An aspartate wedged between a leucine and two lysines stands out in the binding site of this target, a putative bacterial PIN family toxin from a toxin-antitoxin system. Its loop shares the site with helices bearing isoleucines and further charged residues.

Target sequence: MKKNFKTPIVFFNASVIIAGFISVNGGSAKLLKYVKENKIKGVISEIIYDEVLRKSEKIGISPGEIKRKLFLIFENINKAPNEKLVQKFNNVVTDLGDSHVLASYIETKADFLVTLDKKHLLILTKKIKGLKIVSPKQLIERL

The starting design was a 92-residue minibinder: MSREEREKRERRRELIREFLSAIFDKFGDDFDDLDEDKQEKILEVVSRIFAEDVPLEKAEEAKEKLLEKLGSVSKEELEELLKEFLRLVRER

The two are predicted to dock like this:
């Protein structure tokens, strides 16, 4: 056996990153701390990176500081997902903006997709086998 | 951008951070308790209260008054309270 235990790979939706930057005492912040401590491997796409960066003024953090925070937490920023895969998920989601999230989750081979989107993303774990879409609380309970 | 403009911009960022932190600490020990749509609406209204087209003096006053009222409002009342203050800071 080549490995004892596998560090979970977790794809982060922008909402979780934003929440973790706003509230240092919540589950989202705890997961970001786990990434910094190498307890989980956090991954995002360039689309998620841009989404978080665009929220900088709304959350009162300068763009430069957002870039530094993201660099310290996420060692790798994956390219935008393959467009054919995104289009495949367009038939599954109720919000087309979620298709790139699902496509990146699959392409990065992440063990989990973590999100706060109860209405559009978390519900898909019940509809599609093999998708492990979790809230921050649910992920923390499984670690 | 002048030094003064940079300092005012940073002060507005501080106001946003302080107020958002207070909201989320009061209504959720875990941010997960607020669904994404609600979170986004809160962020939008707060950002407009502290926007650059609102005089900094009004933004400072709004923050203090909002923090005082935050102690007595329910989660269900929060959005309407924020919308009321947005109207106040943008009206003469």
């Amino acid at each position: 056996m080549k490995k004892n235990f596998k560090t979970p790979i977790v794809f982060f939706n922008a909402s979780v990153i934003i929440a973790g930057f706003i509230s240092v005492n919540g589950g989202s912040a705890k997961l970001l701390k786990y990434v910094k401590e190498n307890k989980i491997k956090g991954v995002i796409s360039e689309i998620i990176y841009d989404e978080v960066l665009r929220k900088s003024e709304k959350i009162g953090i300068s763009p430069g500081e957002i870039k530094r925070k993201l660099f310290l937490i996420f060692e790798n920023i994956n390219k935008a997902p393959n467009e054919k895969l995104v289009q495949k998920f367009n038939n599954v989601v109720t919000d087309l903006g979620d298709s790139h999230v699902l496509a990146s989750y699959i392409e990065t081979k992440a063990d989990f997709l973590v999100t706060l989107d109860k209405k559009h993303l978390l519900i898909l774990t019940k509809k599609i086998k093999g998708l492990k879409i979790v809230s921050p609380k649910q992920l923390i309970e499984r670690l | 951008m002048s030094r003064e403009e940079r300092e005012k911009r940073e002060r507005r960022r501080e106001l946003i951070r302080e107020f958002l932190s207070a909201i989320f600490d009061k209504f959720g020990d875990d941010f997960d308790d607020l669904d994404e749509d609600k979170q986004e609406k809160i962020l939008e209204v707060v950002s407009r209260i502290f926007a650059e087209d609102v005089p900094l003096e009004k933004a400072e006053e709004a923050k203090e008054k909002l923090l005082e009222k935050l102690g007595s409002v329910s989660k269900e009342e929060l959005e309407e309270l924020l919308k009321e203050f947005l109207r106040l800071v943008r009206e003469r």

Binding was never measured, and every structure and outcome described here was computed. The binder met the target through two helices and their connecting loop. Mutations were all in the binder, each step was compared with the running best, and target residues are marked as such.

## Step 1: R17→E

R17→E, in helix 1, was expected to hurt badly. The arginine had lain against target G60 and hydrogen-bonded to its backbone, whereas the mutant could not be placed reliably. Glutamate cannot donate such a bond, and its charge may have been unwelcome near backbone oxygens. The starting design stayed.

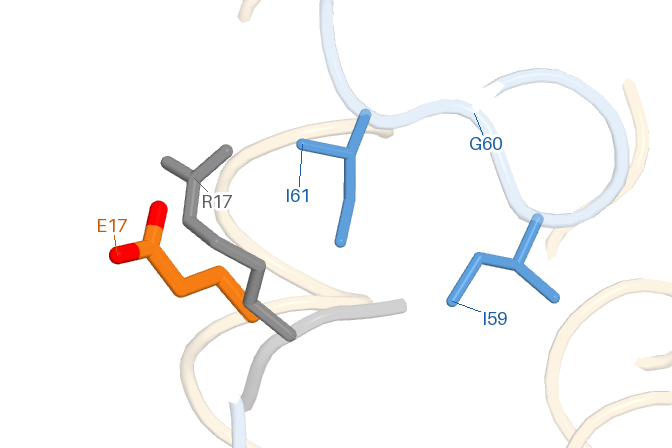
R17→E beside target I59, G60 and I61, with the old side chain gray, the new one orange and target residues blue. Only one of the repeated predictions is pictured each time, with dashes for its possible hydrogen bonds; the text follows the consensus of the predictions, so the two can differ.

## Step 2: R13→G and D35→K

Together, R13→G in helix 1 and D35→K in the loop were expected to hurt severely, and both were dropped. R13 had formed a salt bridge with target E57 and rested on target G60 and S62, while D35 had grazed target L116 and K118. No dependable complex emerged. Lost contacts, a helix loosened by glycine or repulsion between lysines could each have contributed.

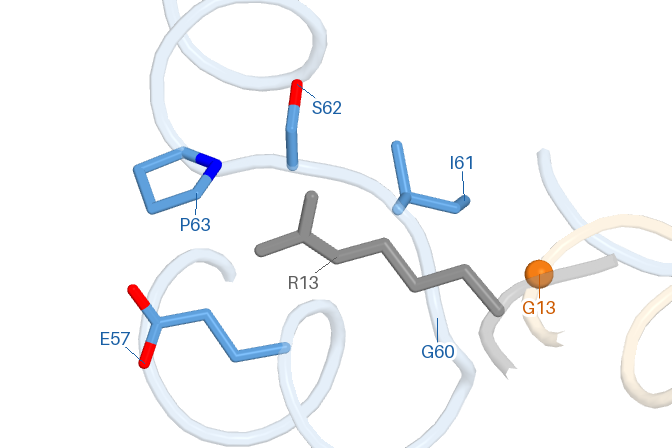
R13→G near target E57, G60 and S62.

## Step 3: D33→K and L43→F

D33→K in the loop with L43→F in helix 2 was expected to hurt. Position 33 gave up a salt bridge with target K137 and only brushed target K118. Phenylalanine added target I18 to the leucine's partners, target I22 and I59, but binder E40 lost its bridge to target K58. Either charge reversal or extra bulk might have been responsible, and neither mutation was kept.

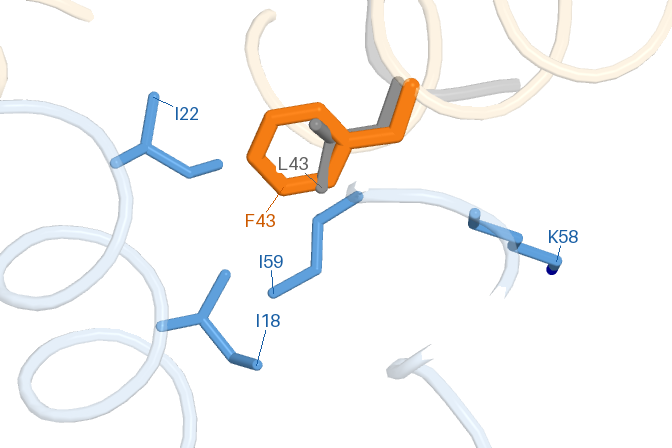
L43→F among target I18, I22, K58 and I59.

## Step 4: I16→R and D33→Y

I16→R in helix 1, paired with D33→Y in the loop, was expected to help and gave a new running best. Isoleucine had leaned on target I59 and G60. Arginine instead lay along target K58 and engaged target E57 through both a salt bridge and a hydrogen bond to its backbone. Y33 surrendered the bridge to target K137 and scarcely reached target K118.

Elsewhere, binder F24, D25 and F31 gained contacts, while R13, L20 and E40 lost some. Arginine's reach and charge offered the likeliest explanation, although the mutations were never separated.

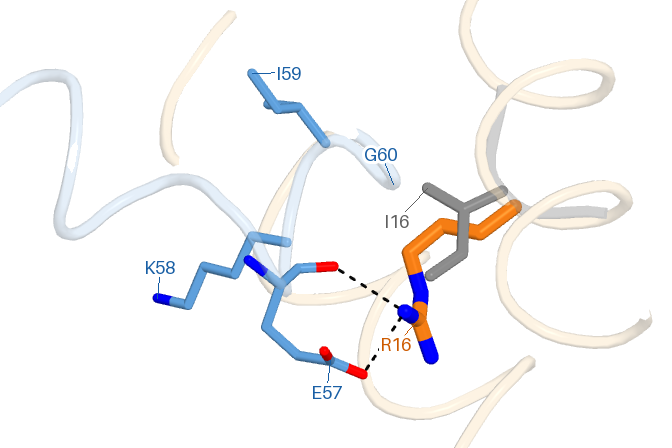
I16→R beside target E57, K58, I59 and G60.

## Step 5: Q39→V and E40→S

The helix 2 pair Q39→V and E40→S was expected to hurt greatly and was discarded. Q39 had touched target I18 and hydrogen-bonded to the backbone of target S15, and E40 had paired with target K55. Neither replacement held a lasting contact, and binder F31, D35 and E36 lost interactions too. The shorter side chains probably could not span the gap, and both also tend to suit helices less well.

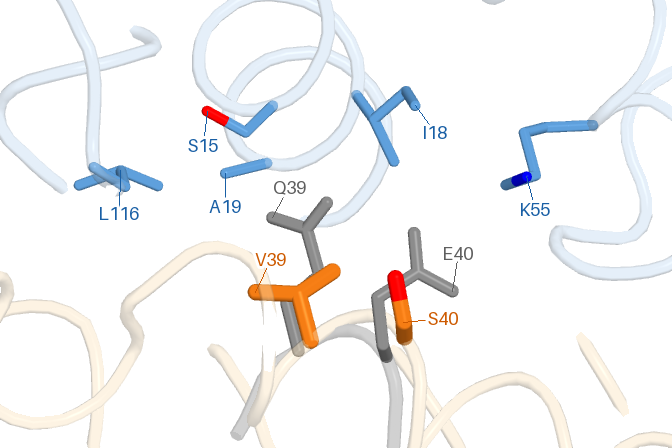
Q39→V and E40→S facing target S15, I18 and K55.

## Step 6: L43→I

On its own, L43→I in helix 2 was expected to help, and it joined the running best. Leucine had contacted target K55 and I59, whereas isoleucine met target I22, K58 and I59. Binder S21 and D29 gained hydrogen bonds to the backbones of target I22 and G27, respectively, and binder S47 reached target K58, though binder Q39 left target I18. Since the two side chains are isomers, the benefit presumably came from shape, with branching nearer the backbone suiting this hydrophobic patch.

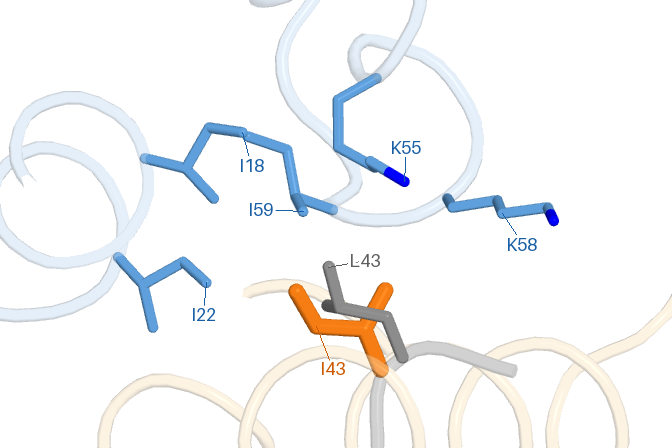
L43→I among target I22, K55, K58 and I59.

## Step 7: K38→L

K38→L in helix 2 was expected to make little difference and was not adopted. Neither side chain engaged the target consistently, which probably explained the indifference. The hydrogen bond from binder S21 disappeared without evident cost.

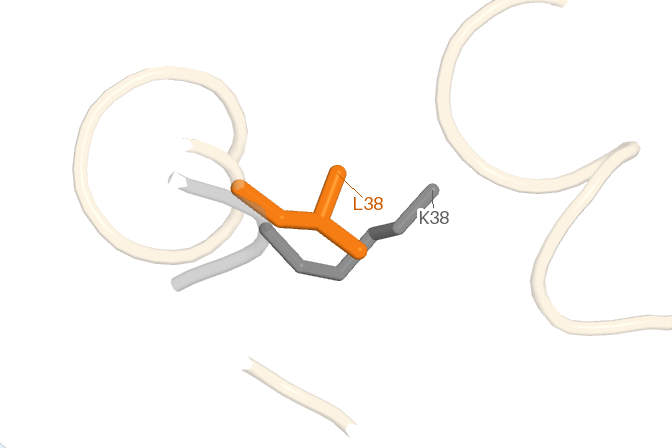
K38→L, with no target residue near enough to draw.

## Step 8: D32→P and Y33→G

Little change was expected from the loop mutations D32→P and Y33→G, so the running best stood. Proline, which has no amide hydrogen, lost the backbone hydrogen bond to target K118, and position 33 lacked a stable partner before and after. New contacts from binder D29 and D30 may have offset that loss and the departure of binder F31 from target L116.

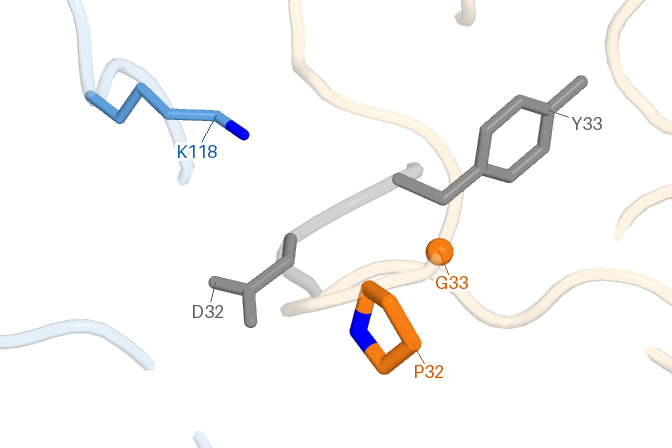
D32→P and Y33→G near target K118.

## Step 9: S21→A

S21→A in helix 1 was expected neither to help nor to hurt, and serine stayed. Removing the hydroxyl ended the hydrogen bond to the backbone of target I22, leaving faint contact with target I22 and S23. The bond apparently mattered little, or alanine's preference for helices compensated.

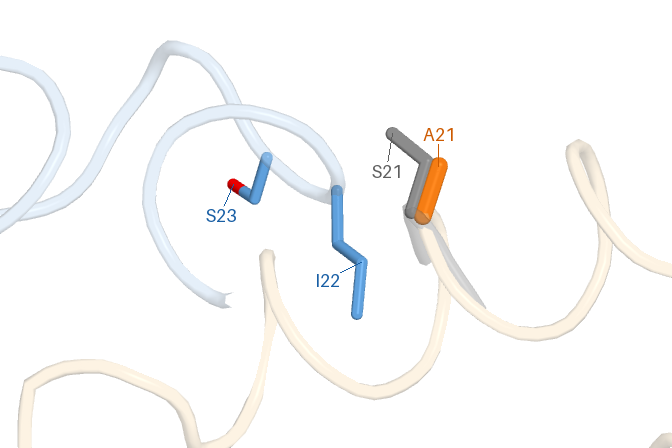
S21→A beside target I22 and S23.

## Step 10: E36→N

E36→N, early in helix 2, was expected to hurt and was rejected. Glutamate had hydrogen-bonded to target S15 while sitting near the like charge of target D117. Asparagine removed that repulsion and preserved both the packing against target S15, L116 and D117 and the backbone bond with target L116. However, the bond to target S15 vanished, as did that between binder D29 and target G27. The shorter side chain may have fitted less well.

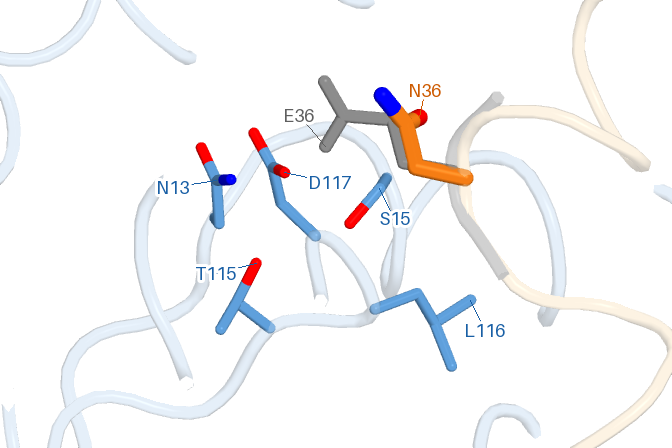
E36→N near target S15, L116 and D117.

## Step 11: I43→L and S47→E

Combining I43→L with S47→E in helix 2 was expected to hurt, and neither was retained. Leucine returned to target K55 and I59, leaving target I22 and K58. E47 lay against target K58 as serine had, without forming a salt bridge, and binder E44 lost its own bridge to that lysine. Undoing step 6 could account for the decline, so the effect of E47 remained uncertain.

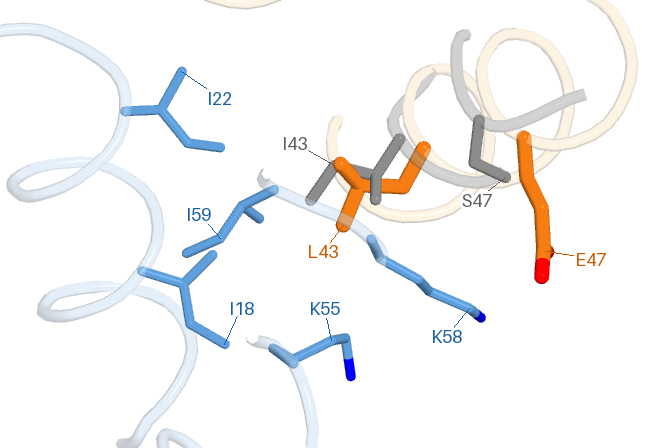
I43→L and S47→E facing target I22, K55, K58 and I59.

## Step 12: L34→F and Q39→M

L34→F in the loop and Q39→M in helix 2 were expected to be roughly neutral together and were set aside. Position 34 lost a glancing contact with target L116. Methionine exchanged glutamine's hydrogen bond for packing against target S15, I18 and A19, perhaps an even trade, while binder D32 gained a salt bridge with target K118.

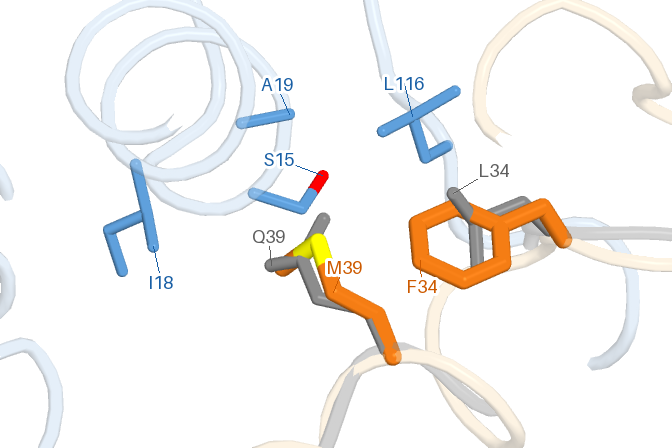
Q39→M and L34→F near target S15, I18, A19 and L116.

## Step 13: S21→A and F31→S

No clear effect was expected from S21→A in helix 1 with F31→S in the loop, and neither was carried forward. Alanine again lost the bond to target I22. The F31 ring had nestled among target G27, L116, P136 and K137, whereas serine merely skimmed target L116 and K137. The contacts did not explain why losing so much packing was tolerated.

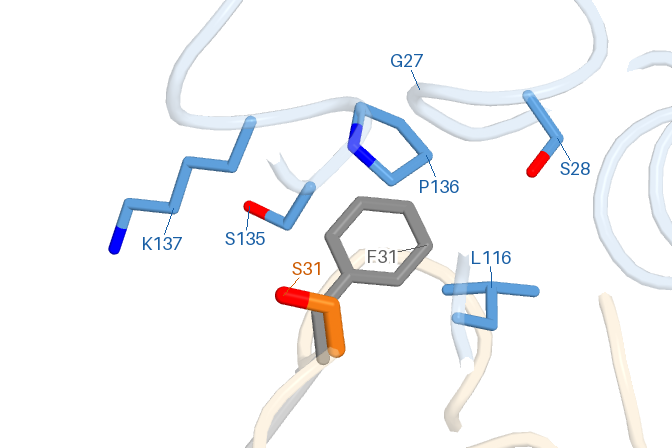
F31→S among target G27, L116, P136 and K137.

## Step 14: R17→N and F24→W

In helix 1, R17→N and F24→W were expected to leave matters much as they were, and the running best held. Asparagine stayed against target G60 but hydrogen-bonded to the backbone of target I59 instead. Tryptophan covered target A19 and I22 as phenylalanine had. Read with step 1, this suggested that position 17 needed a hydrogen bond donor more than a positive charge.

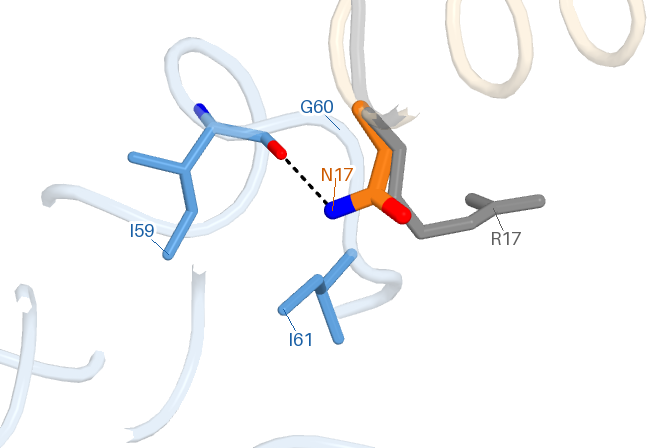
R17→N beside target I59, G60 and I61.

## Step 15: D32→P

Alone, the loop mutation D32→P was expected to have little effect and was not kept. Proline rested against target K118 in place of the backbone hydrogen bond, and binder S21 lost its bond too. As in step 8, the bond at position 32 seemed dispensable.

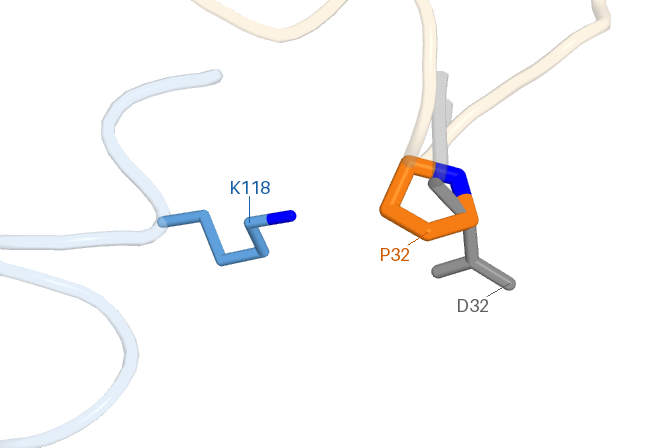
D32→P beside target K118.

## Step 16: Q39→M

Q39→M by itself, in helix 2, was expected to bring neither gain nor loss, so glutamine remained. Packing against target I18 and A19 replaced the hydrogen bond to target S15, and binder D32 again paired with target K118. Reach may therefore have mattered more than polarity here, which would also fit the shorter valine of step 5.

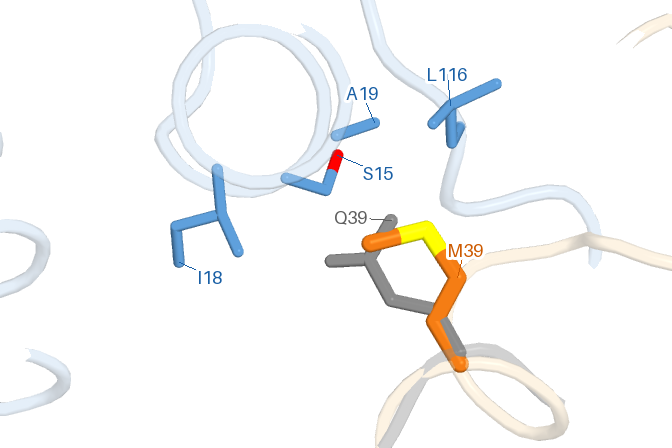
Q39→M facing target S15, I18 and A19.

## Step 17: E36→K

The charge reversal E36→K in helix 2 was expected to change little and was not adopted. Lysine kept the packing and backbone bond and formed a salt bridge with target D117. Against that, the hydrogen bond to target S15 disappeared, along with binder S21's bond and the bridge from binder E40 to target K55. Because asparagine had also lost the bond to target S15 and fared worse, lysine's length or its new bridge probably compensated.

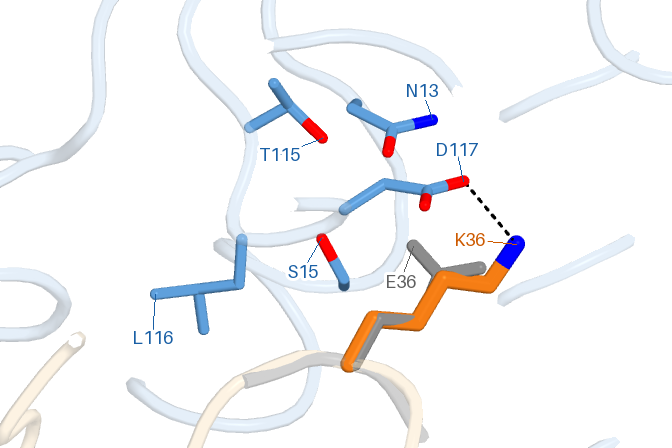
E36→K near target S15, L116 and D117.

## Step 18: D29→N

D29→N in the loop was expected to be about neutral, leaving the running best unchanged. Both side chains hydrogen-bonded to the backbone of target G27, suggesting that this contact required no charge.

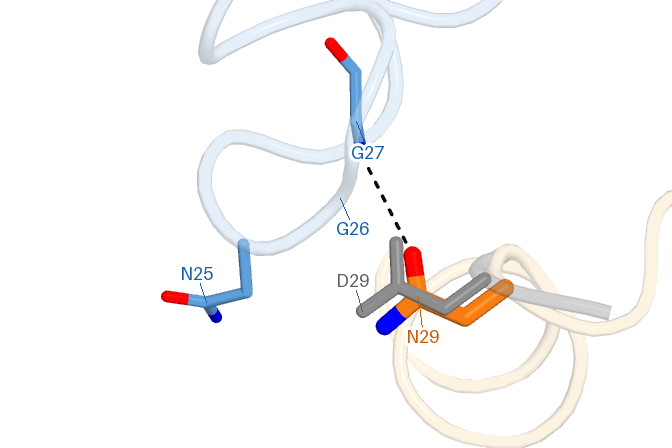
D29→N beside target N25, G26 and G27.

## The design and its target

The overall best design came from step 6. It carried I16→R, D33→Y and L43→I and was predicted to improve on the start, with a confidently modelled interface.

Final sequence: MSREEREKRERRRELRREFLSAIFDKFGDDFDYLDEDKQEKIIEVVSRIFAEDVPLEKAEEAKEKLLEKLGSVSKEELEELLKEFLRLVRER

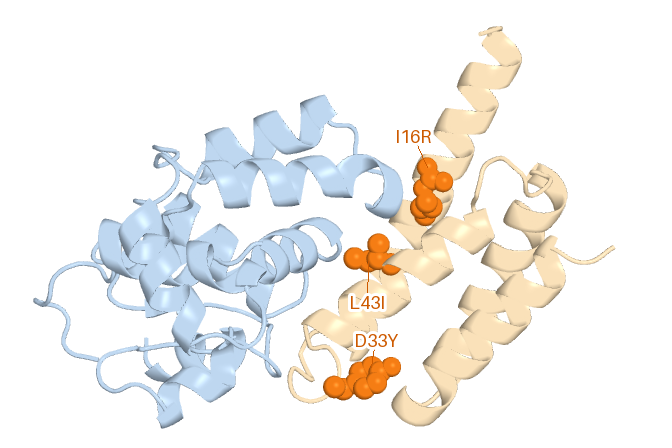
The whole final complex, with the target pale blue, the binder pale orange and side chains that differ from the start as orange spheres.

The predictions favored a hydrophobic center flanked by long polar side chains. In the center, binder L20, F24 and I43 covered target A19, I22 and I59, with isoleucine preferred to leucine at position 43. On helix 1, they favored arginines at 13 and 16 facing target E57, though neither was tested alone, and a hydrogen bond donor at 17. On helix 2, they favored a long side chain of either charge at 36 and glutamine or methionine at 39, while binder E40 and E44 paired with target K55 and K58.

Loop positions 29 and 31 to 34 tolerated several substitutions, as positions 21 and 38 did the ones tried. The changes to avoid, by these predictions, were glutamate at 17, asparagine at 36, and the combinations R13→G with D35→K, D33→K with L43→F, Q39→V with E40→S, and I43→L with S47→E.